# Interface mutations in a nanobody designed against UPF0235 protein GH150_05605

The target is GH150_05605, a small protein of the UPF0235 family, and the binder is a nanobody (VHH).

Target sequence: MRVKVRVQPKAAREEVMEQLDGTLKVKTTAPPVKGAANRACIELLAKHFGVKRSNVRIIAGHTSRDKIVEVIGTNQV

Starting binder sequence: QVQLVETGGGSVQAGDSLTLSCAASERTDSFWTIGWYRQVPGKEREPVAALFNYSGSTNYADSVEGRFTISRDNAKNTMYLRMSSLKPEDTAVYYCAAIDQDSDSPTERYWGQGTQVTVSS

Co-folded model of the target and the binder:
């Protein structure tokens, strides 16, 4: 499963929000350095989908707030 | 080639209810999201409701929350927008939309042709 994600670093709290335009917004307290924000994004999405971190991969947009993320092992009902 | 066809539009009075339907050429539960947009002439198309298939969660624009309800019937490959307490500012062309679950292009979105809703005071 591939999903469009917009990351907001340095947020007041961590959360994953479903957006009205059909995308996900990921708020993280991590700083806007790409290694930290990307790791936080993966952890938050893994928790959100109920999957292991190894099943969540950023496949595009590693240096962008707008990312394509691959998630494996979700149940789509 | 996903095809979406809206029906159920029409002219009603303020305070009335109206339900829009969107028939899909594929199963509605095979999309990442399904949703409704509306467009007033001279303005950009705006989202009004979304349903996320993986969670079953629904989201609404502030201007319609509490009045509009998005739903689906997977057996009929149809999504719905139930609109209540309609106001003249709800007058627009309404479009159904869907986002593909497994596309390599996350900006790819399918659209219907639209159905007109007109609300008179």
């Amino acid at each position: 499963m591939r999903v469009k994600v917009r990351v907001q670093p340095k947020a007041a709290r961590e959360e994953v929000m479903e957006q009205l335009d059909g995308t996900l917004k990921v708020k993280t307290t991590a700083p806007p350095v790409k290694g930290a924000a990307n790791r936080a994004c993966i952890e938050l999405l893994a928790k959100h989908f109920g999957v292991k971190r190894s099943n969540v991969r950023i496949i595009a947009g590693h240096t962008s707030r707008d990312k394509i993320v691959e998630v494996i092992g979700t149940n789509q009902v | 080639q996903v095809q979406l066809v809206e029906t159920g539009g029409g002219s009603v009075q303020a305070g009335d209810s109206l339900t829009l339907s969107c028939a899909a050429s594929e199963r509605t539960d095979s999309f990442w999201t399904i949703g409704w947009y509306r467009q007033v002439p001279g303005k950009e198309r705006e989202p009004v409701a979304a349903l996320f298939n993986y969670s079953g969660s629904t989201n609404y624009a502030d201007s319609v929350e509490g009045r509009f309800t998005i739903s689906r019937d997977n057996a009929k490959n149809t999504m719905y927008l139930r609109m209540s307490s309609l106001k003249p500012e709800d007058t627009a062309v309404y479009y159904c939309a869907a986002i593909d679950q497994d596309s390599d292009s996350p900006t790819e979105r399918y659209w219907g042709q639209g159905t007109q809703v007109t609300v008179s005071s």

The site comprises the target's N-terminal strand, the strands and connecting loop from Glu18 to Leu24, the helical residues His48 and Phe49, and Ile68 on another strand. Numbering is sequential along each chain and follows no antibody scheme. All structures and binding outcomes are computed, and none has been tested experimentally. Each variant is compared with the reference, the best design up to that point.

## 1. Phe52 to Trp

Binder Phe52, in CDR2, rests against target Glu18, Gln19 and Gly22. Following its mutation to Trp, the complex is predicted to be less stable.

The indole also reaches target Thr23 and Leu24, but binder Gln101 loses its backbone hydrogen bond to target Arg2. The larger ring may shift the binder at the expense of CDR3. The starting design remains the reference.

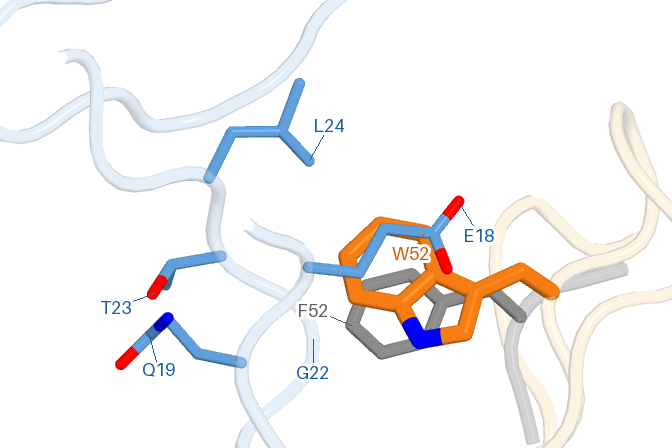
Phe52 to Trp, with the old side chain in gray, the new one in orange, and target Glu18, Gln19 and Gly22 to Leu24 in blue. Here and below, any dashes link polar atoms that lie close in one sampled model; some don't hold up in repeat predictions, and the text doesn't count them.

## 2. Tyr54 to Arg

Binder Tyr54, in CDR2, hydrogen-bonds to target Glu18 and His48 and lies against both, as well as Phe49. Arg here probably leaves the binder holding the modeled target less tightly.

The variant cannot be placed reliably, so its contacts are unknown. A flexible, charged chain may be a poor substitute for the phenol ring, even near a glutamate.

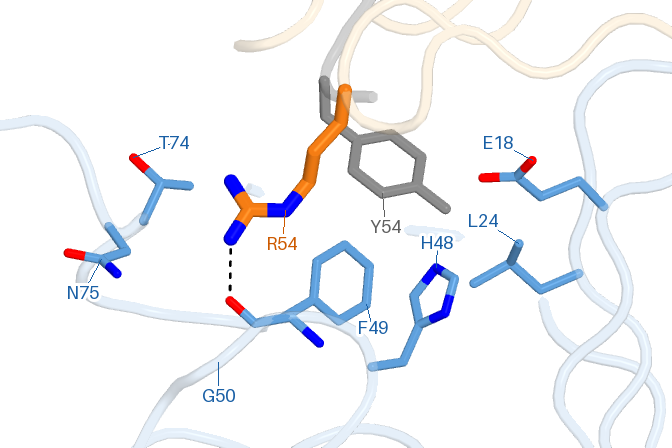
Tyr54 to Arg, with target residues including Glu18, His48 and Phe49.

## 3. Thr33 to Asp and Arg109 to Lys

Binder Thr33, in CDR1, touches target Gly22, while binder Arg109, in CDR3, hydrogen-bonds to the backbone of target Asp21. With Asp and Lys in their places, the computed result is a large loss of binding.

No dependable arrangement emerges. A new carboxylate near target Asp21 could be repelled, or the shorter Lys could miss the backbone, but the effects cannot be separated.

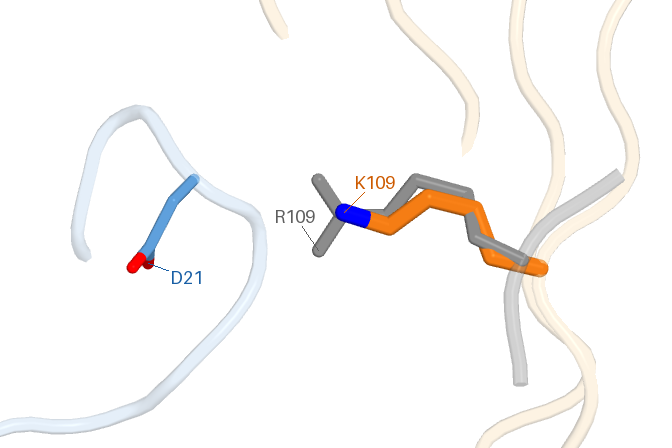
Arg109 to Lys near target Asp21, with the variant overlaid on the reference pose.

## 4. Asn59 to Val

Binder Asn59, in CDR2, hydrogen-bonds to the backbone of target Glu18 and touches Leu20. The prediction for Val at this position is that binding goes up.

Val59 gives up the hydrogen bond but contacts both target residues. Removing a polar amide from beside the leucine may lower the cost of burying this patch. This variant becomes the reference.

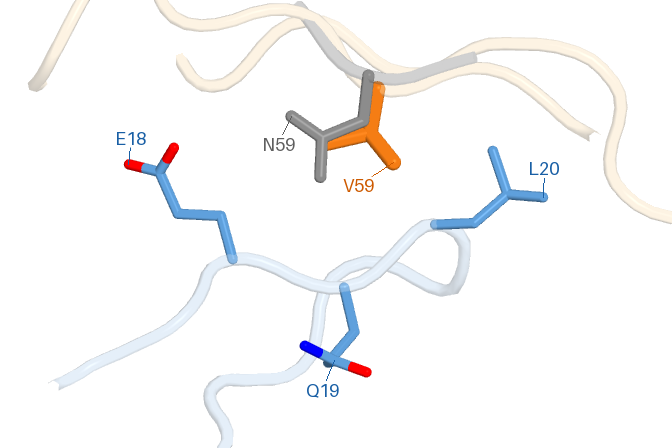
Asn59 to Val, with target Glu18, Gln19 and Leu20.

## 5. Tyr54 to Phe and Ile99 to Val

Binder Tyr54 hydrogen-bonds to target Glu18 and His48, whereas binder Ile99, in CDR3, only grazes target Asp21 and Gly22. Following both mutations, the modeled complex is less stable.

Phe54 meets target Phe49 and Gln76 without those hydrogen bonds, and Val99 makes no lasting contact. The missing hydroxyl is a plausible cause, although Val99 may contribute. Neither mutation is kept.

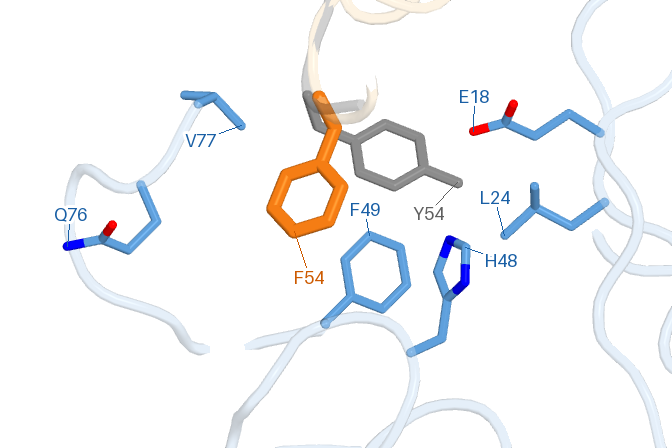
Tyr54 to Phe, with target residues including Glu18, His48, Phe49 and Gln76.

## 6. Tyr54 to Trp

Binder Tyr54 spans target Glu18, His48 and Phe49. Replacing it with Trp is expected to leave the binder attached far less tightly.

Trp54 still lies against target His48 and Phe49, but the hydrogen bonds and the Glu18 contact disappear. A salt bridge gained between binder Asp104 and target Arg2 does not compensate. The bulky indole probably cannot put a polar group where the hydroxyl sits.

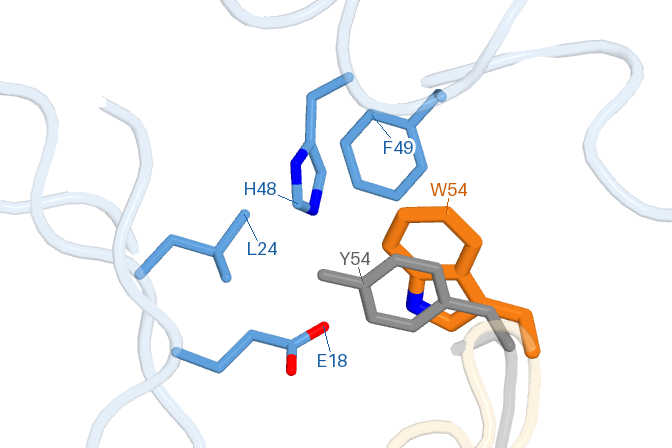
Tyr54 to Trp, with target Glu18, Leu24, His48 and Phe49.

## 7. Ser55 to Tyr

Binder Ser55, in CDR2, hydrogen-bonds to target Glu18. When binding is computed for the Tyr variant, the result is a large loss relative to the reference.

Tyr55 instead contacts target His48 and hydrogen-bonds to its backbone. Binder Tyr54 trades its bonds to target Glu18 and His48 for one to the Phe49 backbone, suggesting that the new ring displaces its neighbor.

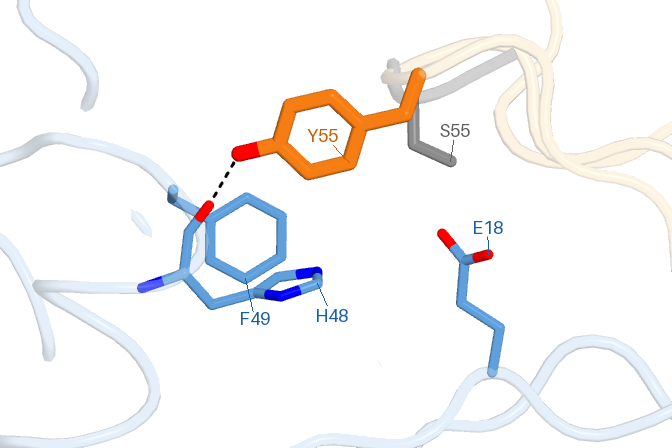
Ser55 to Tyr, with target Glu18, His48 and Phe49.

## 8. Phe52 to His and Val59 to Ile

Binder Phe52 covers target Glu18, Gln19 and Gly22, and binder Val59 touches target Glu18 and Leu20. For His and Ile together, predicted binding is sharply down.

The modeled position is too uncertain to assign contacts. His may be too polar for its patch, or Ile may crowd the loop, but neither is tested alone.

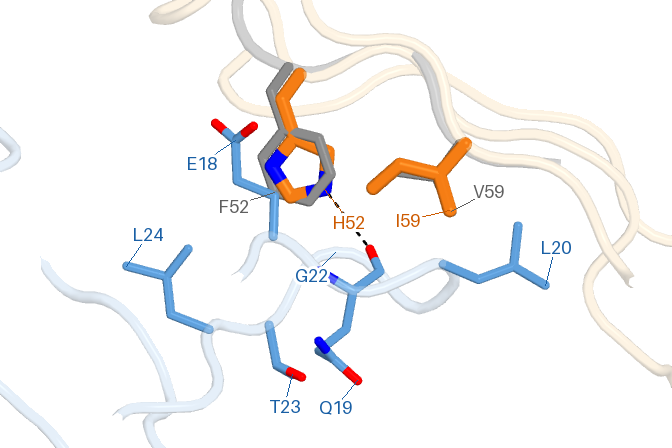
Phe52 to His and Val59 to Ile, with target residues including Glu18, Leu20 and Gly22.

## 9. Ala50 to Val and Ser55 to Asn

In CDR2, binder Ala50 touches target Leu20, and binder Ser55 hydrogen-bonds to target Glu18. Following mutation to Val and Asn, the complex is predicted to be more stable.

Both positions keep their partners. Binder Asp104 gains a salt bridge to target Arg2, while binder Ser57 loses its hydrogen bond to target Glu18. Val may fill the space beside the leucine better, and Asn may meet the carboxylate more comfortably, but neither can be credited individually. Both enter the reference.

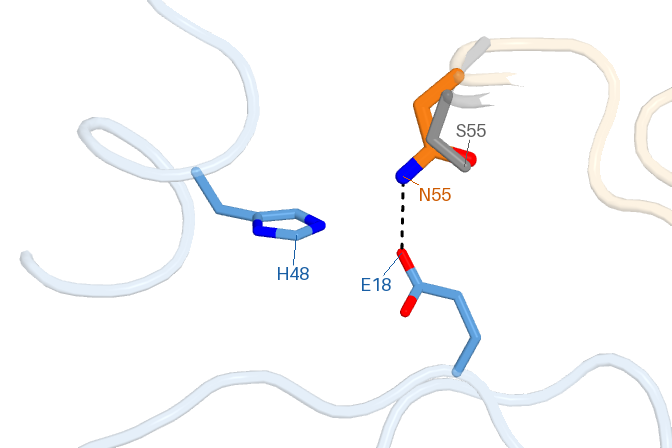
Ser55 to Asn, with target Glu18 and His48.

## 10. Val59 to Tyr

Binder Val59 now sits against target Glu18, Gln19 and Leu20. Mutation to Tyr is expected to leave the binder gripping the target much less tightly.

The variant has no well-defined placement, so contacts cannot explain the result. The ring may simply be too large for this space.

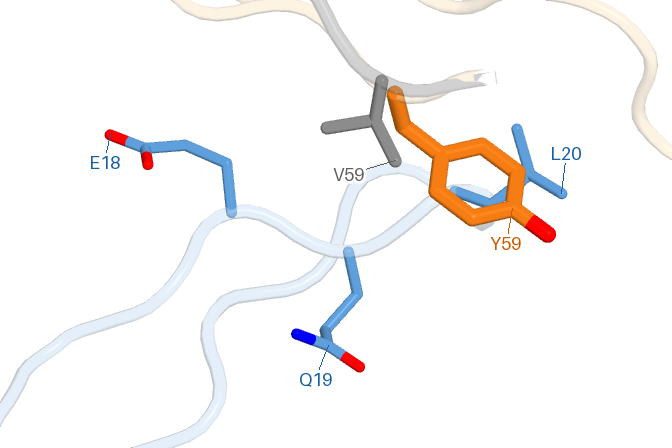
Val59 to Tyr, overlaid on the reference pose, with target Glu18, Gln19 and Leu20.

## 11. Phe52 to Leu

Binder Phe52 contacts target Glu18, Gln19, Gly22 and Leu24. For the Leu variant, the computed outcome is a loss of binding.

Leu52 retains only target Glu18, and new backbone hydrogen bonds from CDR3 to target Arg2 and Lys4 do not make up the difference. Together with the Trp result, this suggests that the surface suits a flat ring of moderate size.

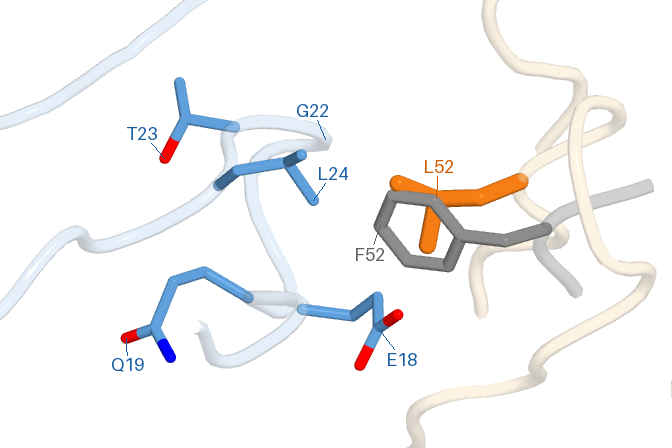
Phe52 to Leu, with target Glu18, Gln19 and Gly22 to Leu24.

## 12. Tyr54 to Ser

Binder Tyr54 links target Glu18 and His48 through hydrogen bonds and leans on Phe49. The prediction for Ser is that binding falls steeply.

Ser54 has no persistent contact with the target. A hydroxyl alone appears insufficient without the ring that carries it across the gap and supplies packing surface.

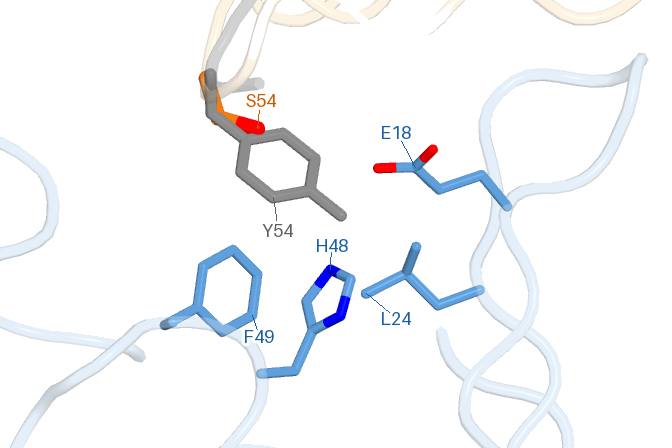
Tyr54 to Ser, with target Glu18, Leu24, His48 and Phe49.

## 13. Val50 to Glu and Pro106 to Ala

Binder Val50 touches target Leu20, and binder Pro106, in CDR3, rests on target Arg2 and Ile68. Following both mutations, the computed complex is far less stable.

Its geometry is unresolved. Burying a charge against leucine is likely to be costly, and removing proline could loosen CDR3. Either or both may be responsible.

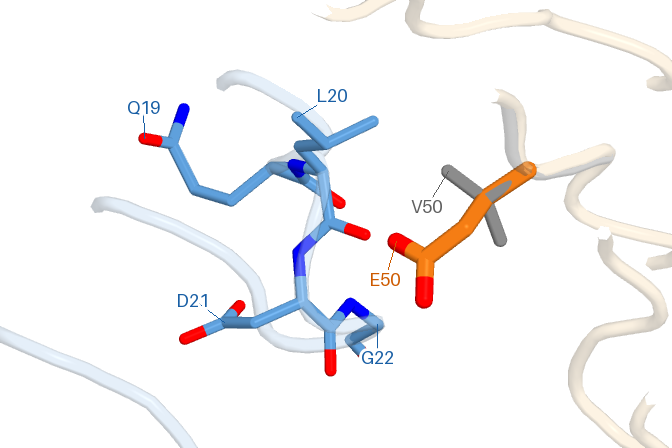
Val50 to Glu, overlaid on the reference pose, with target residues Gln19 through Gly22.

## 14. Asp102 to Tyr

Binder Asp102, in CDR3, makes only glancing contact with target Met1. With Tyr here, the binder is expected to hold the target about as tightly.

Tyr102 finds no consistent partner, which suggests that this side chain lies outside the working interface. The reference keeps Asp102.

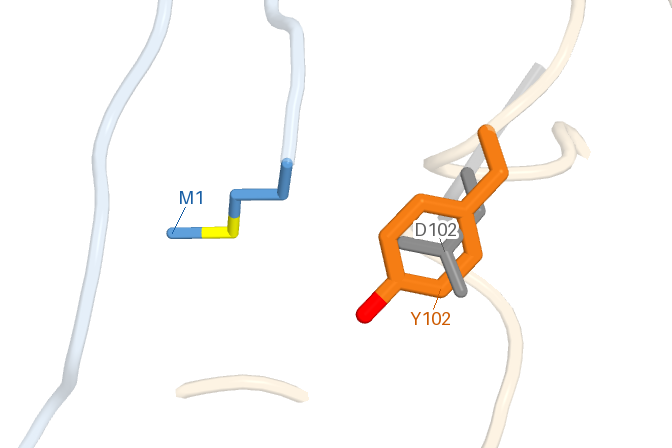
Asp102 to Tyr, with target Met1.

## 15. Gln101 to Leu

Binder Gln101, in CDR3, lies against target Met1 in the reference. When binding is computed for the Leu variant, the result is a gain.

Leu101 runs along target Arg2, Val3 and Lys4 and forms a backbone hydrogen bond to Arg2. Binder Trp32 exchanges target Met1 for Lys4, and binder Phe52 and Tyr54 add target Thr23 and Leu24, respectively. Binder Asp104 loses its salt bridge. A nonpolar side chain may seat CDR3 better along the N-terminal strand. This variant becomes the reference.

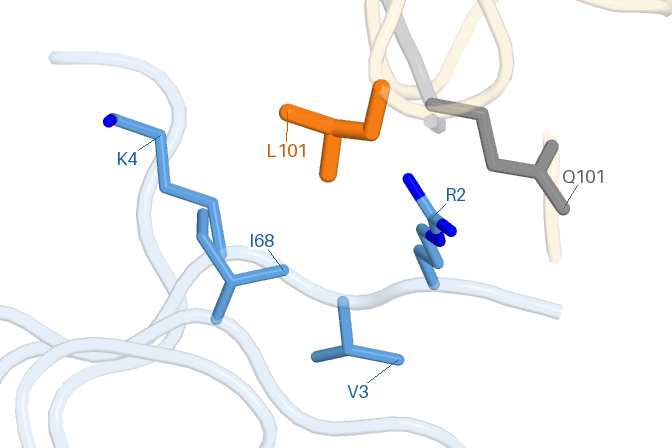
Gln101 to Leu, with the previous binder overlaid on the new pose beside target Arg2, Val3, Lys4 and Ile68.

## 16. Tyr54 to His

Binder Tyr54 now touches target Met1, Leu24, His48 and Phe49 and still hydrogen-bonds to Glu18 and His48. For His at this position, predicted binding is down.

His54 keeps the bond to target His48 and the contacts with Met1 and Phe49, but loses Glu18 and Leu24. The shorter side chain probably cannot bridge strand and helix.

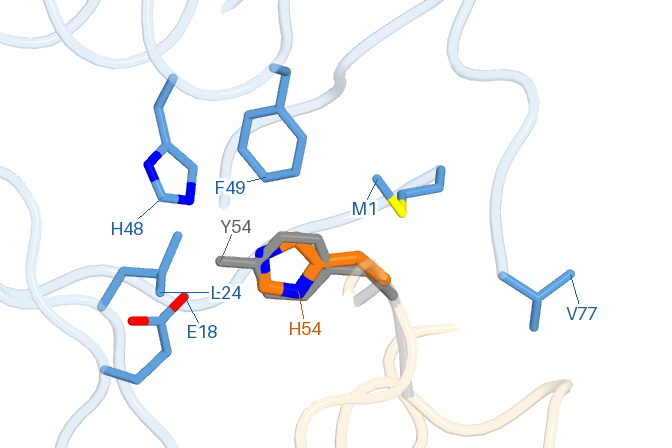
Tyr54 to His, with target residues including Met1, Glu18, His48 and Phe49.

## 17. Glu108 to Gln

Binder Glu108, in CDR3, forms a salt bridge with target Lys4. Following mutation to Gln, the modeled complex is about equally stable.

Gln108 makes no sustained contact, so the bridge seems to contribute little, perhaps because water competes for both charges. Glu108 is retained.

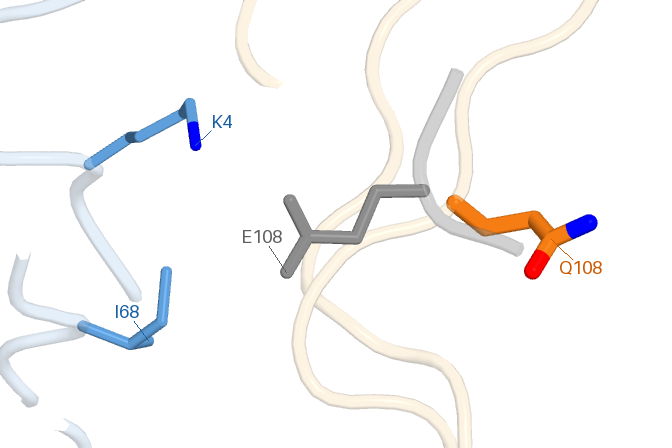
Glu108 to Gln, with target Lys4 and Ile68.

## 18. Val59 to Gly

Binder Val59 contacts target Glu18, Gln19 and Leu20. Mutation to Gly is predicted to leave the binder attached roughly as tightly.

Gly59 only brushes target Leu20, but hydrogen bonds appear from binder Tyr37 to the target Asp21 backbone and from binder Ser57 to target Glu18. These may offset the lost packing. Alternatively, the earlier benefit of Val may come mostly from removing Asn. The reference keeps Val59.

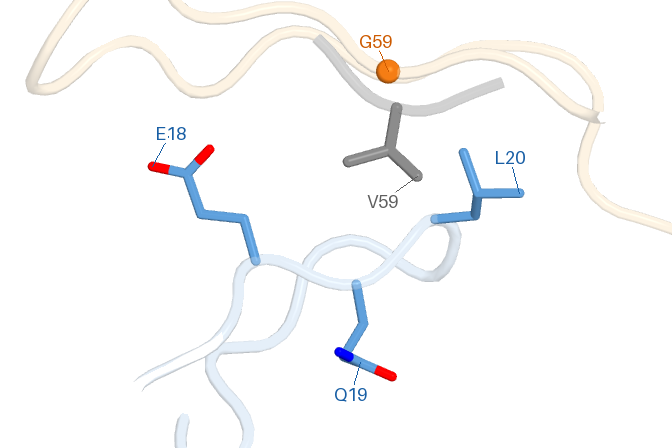
Val59 to Gly, with target Glu18, Gln19 and Leu20.

## Final design and interface preferences

The best design is variant 15, which carries Ala50 to Val, Ser55 to Asn, Asn59 to Val and Gln101 to Leu. It is predicted to bind far better than the starting design, and its interface is modeled with confidence.

Final binder sequence: QVQLVETGGGSVQAGDSLTLSCAASERTDSFWTIGWYRQVPGKEREPVAVLFNYNGSTVYADSVEGRFTISRDNAKNTMYLRMSSLKPEDTAVYYCAAIDLDSDSPTERYWGQGTQVTVSS

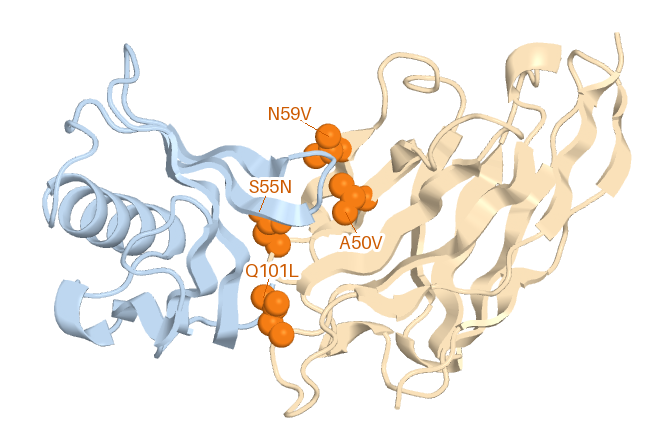
The final complex, with the target in pale blue, the binder in pale orange and the side chains that differ from the start as orange spheres.

The predictions favor a binder built around the aromatic residues of CDR2. Phe suits binder position 52, covering the target surface around Gly22 and outperforming both Trp and Leu. Tyr suits position 54, where it combines packing against target Phe49 with hydrogen bonds to Glu18 and His48. Every variant that replaces it is predicted to bind less well.

Around target Leu20, the preference is for compact, uncharged binder residues: Val at 50 and Val or Gly at 59. Position 55 favors a small hydrogen-bond donor for target Glu18, although Asn55 and Val50 are supported only as a pair. At binder position 101, nonpolar Leu is preferred to Gln against the N-terminal strand. Binder Trp32, Thr33, Pro47 and Arg109 contact the target in both the starting and final models, but none is tested alone. Positions 102 and 108 tolerate the substitutions tried.

The predictions argue against large rings at binder positions 55 and 59 and, more tentatively because the mutations are paired, against acidic residues at 33 and 50 beside the target loop. Overall, they favor close shape matching and preserved hydrogen bonds from binder Tyr54 over added bulk or charge.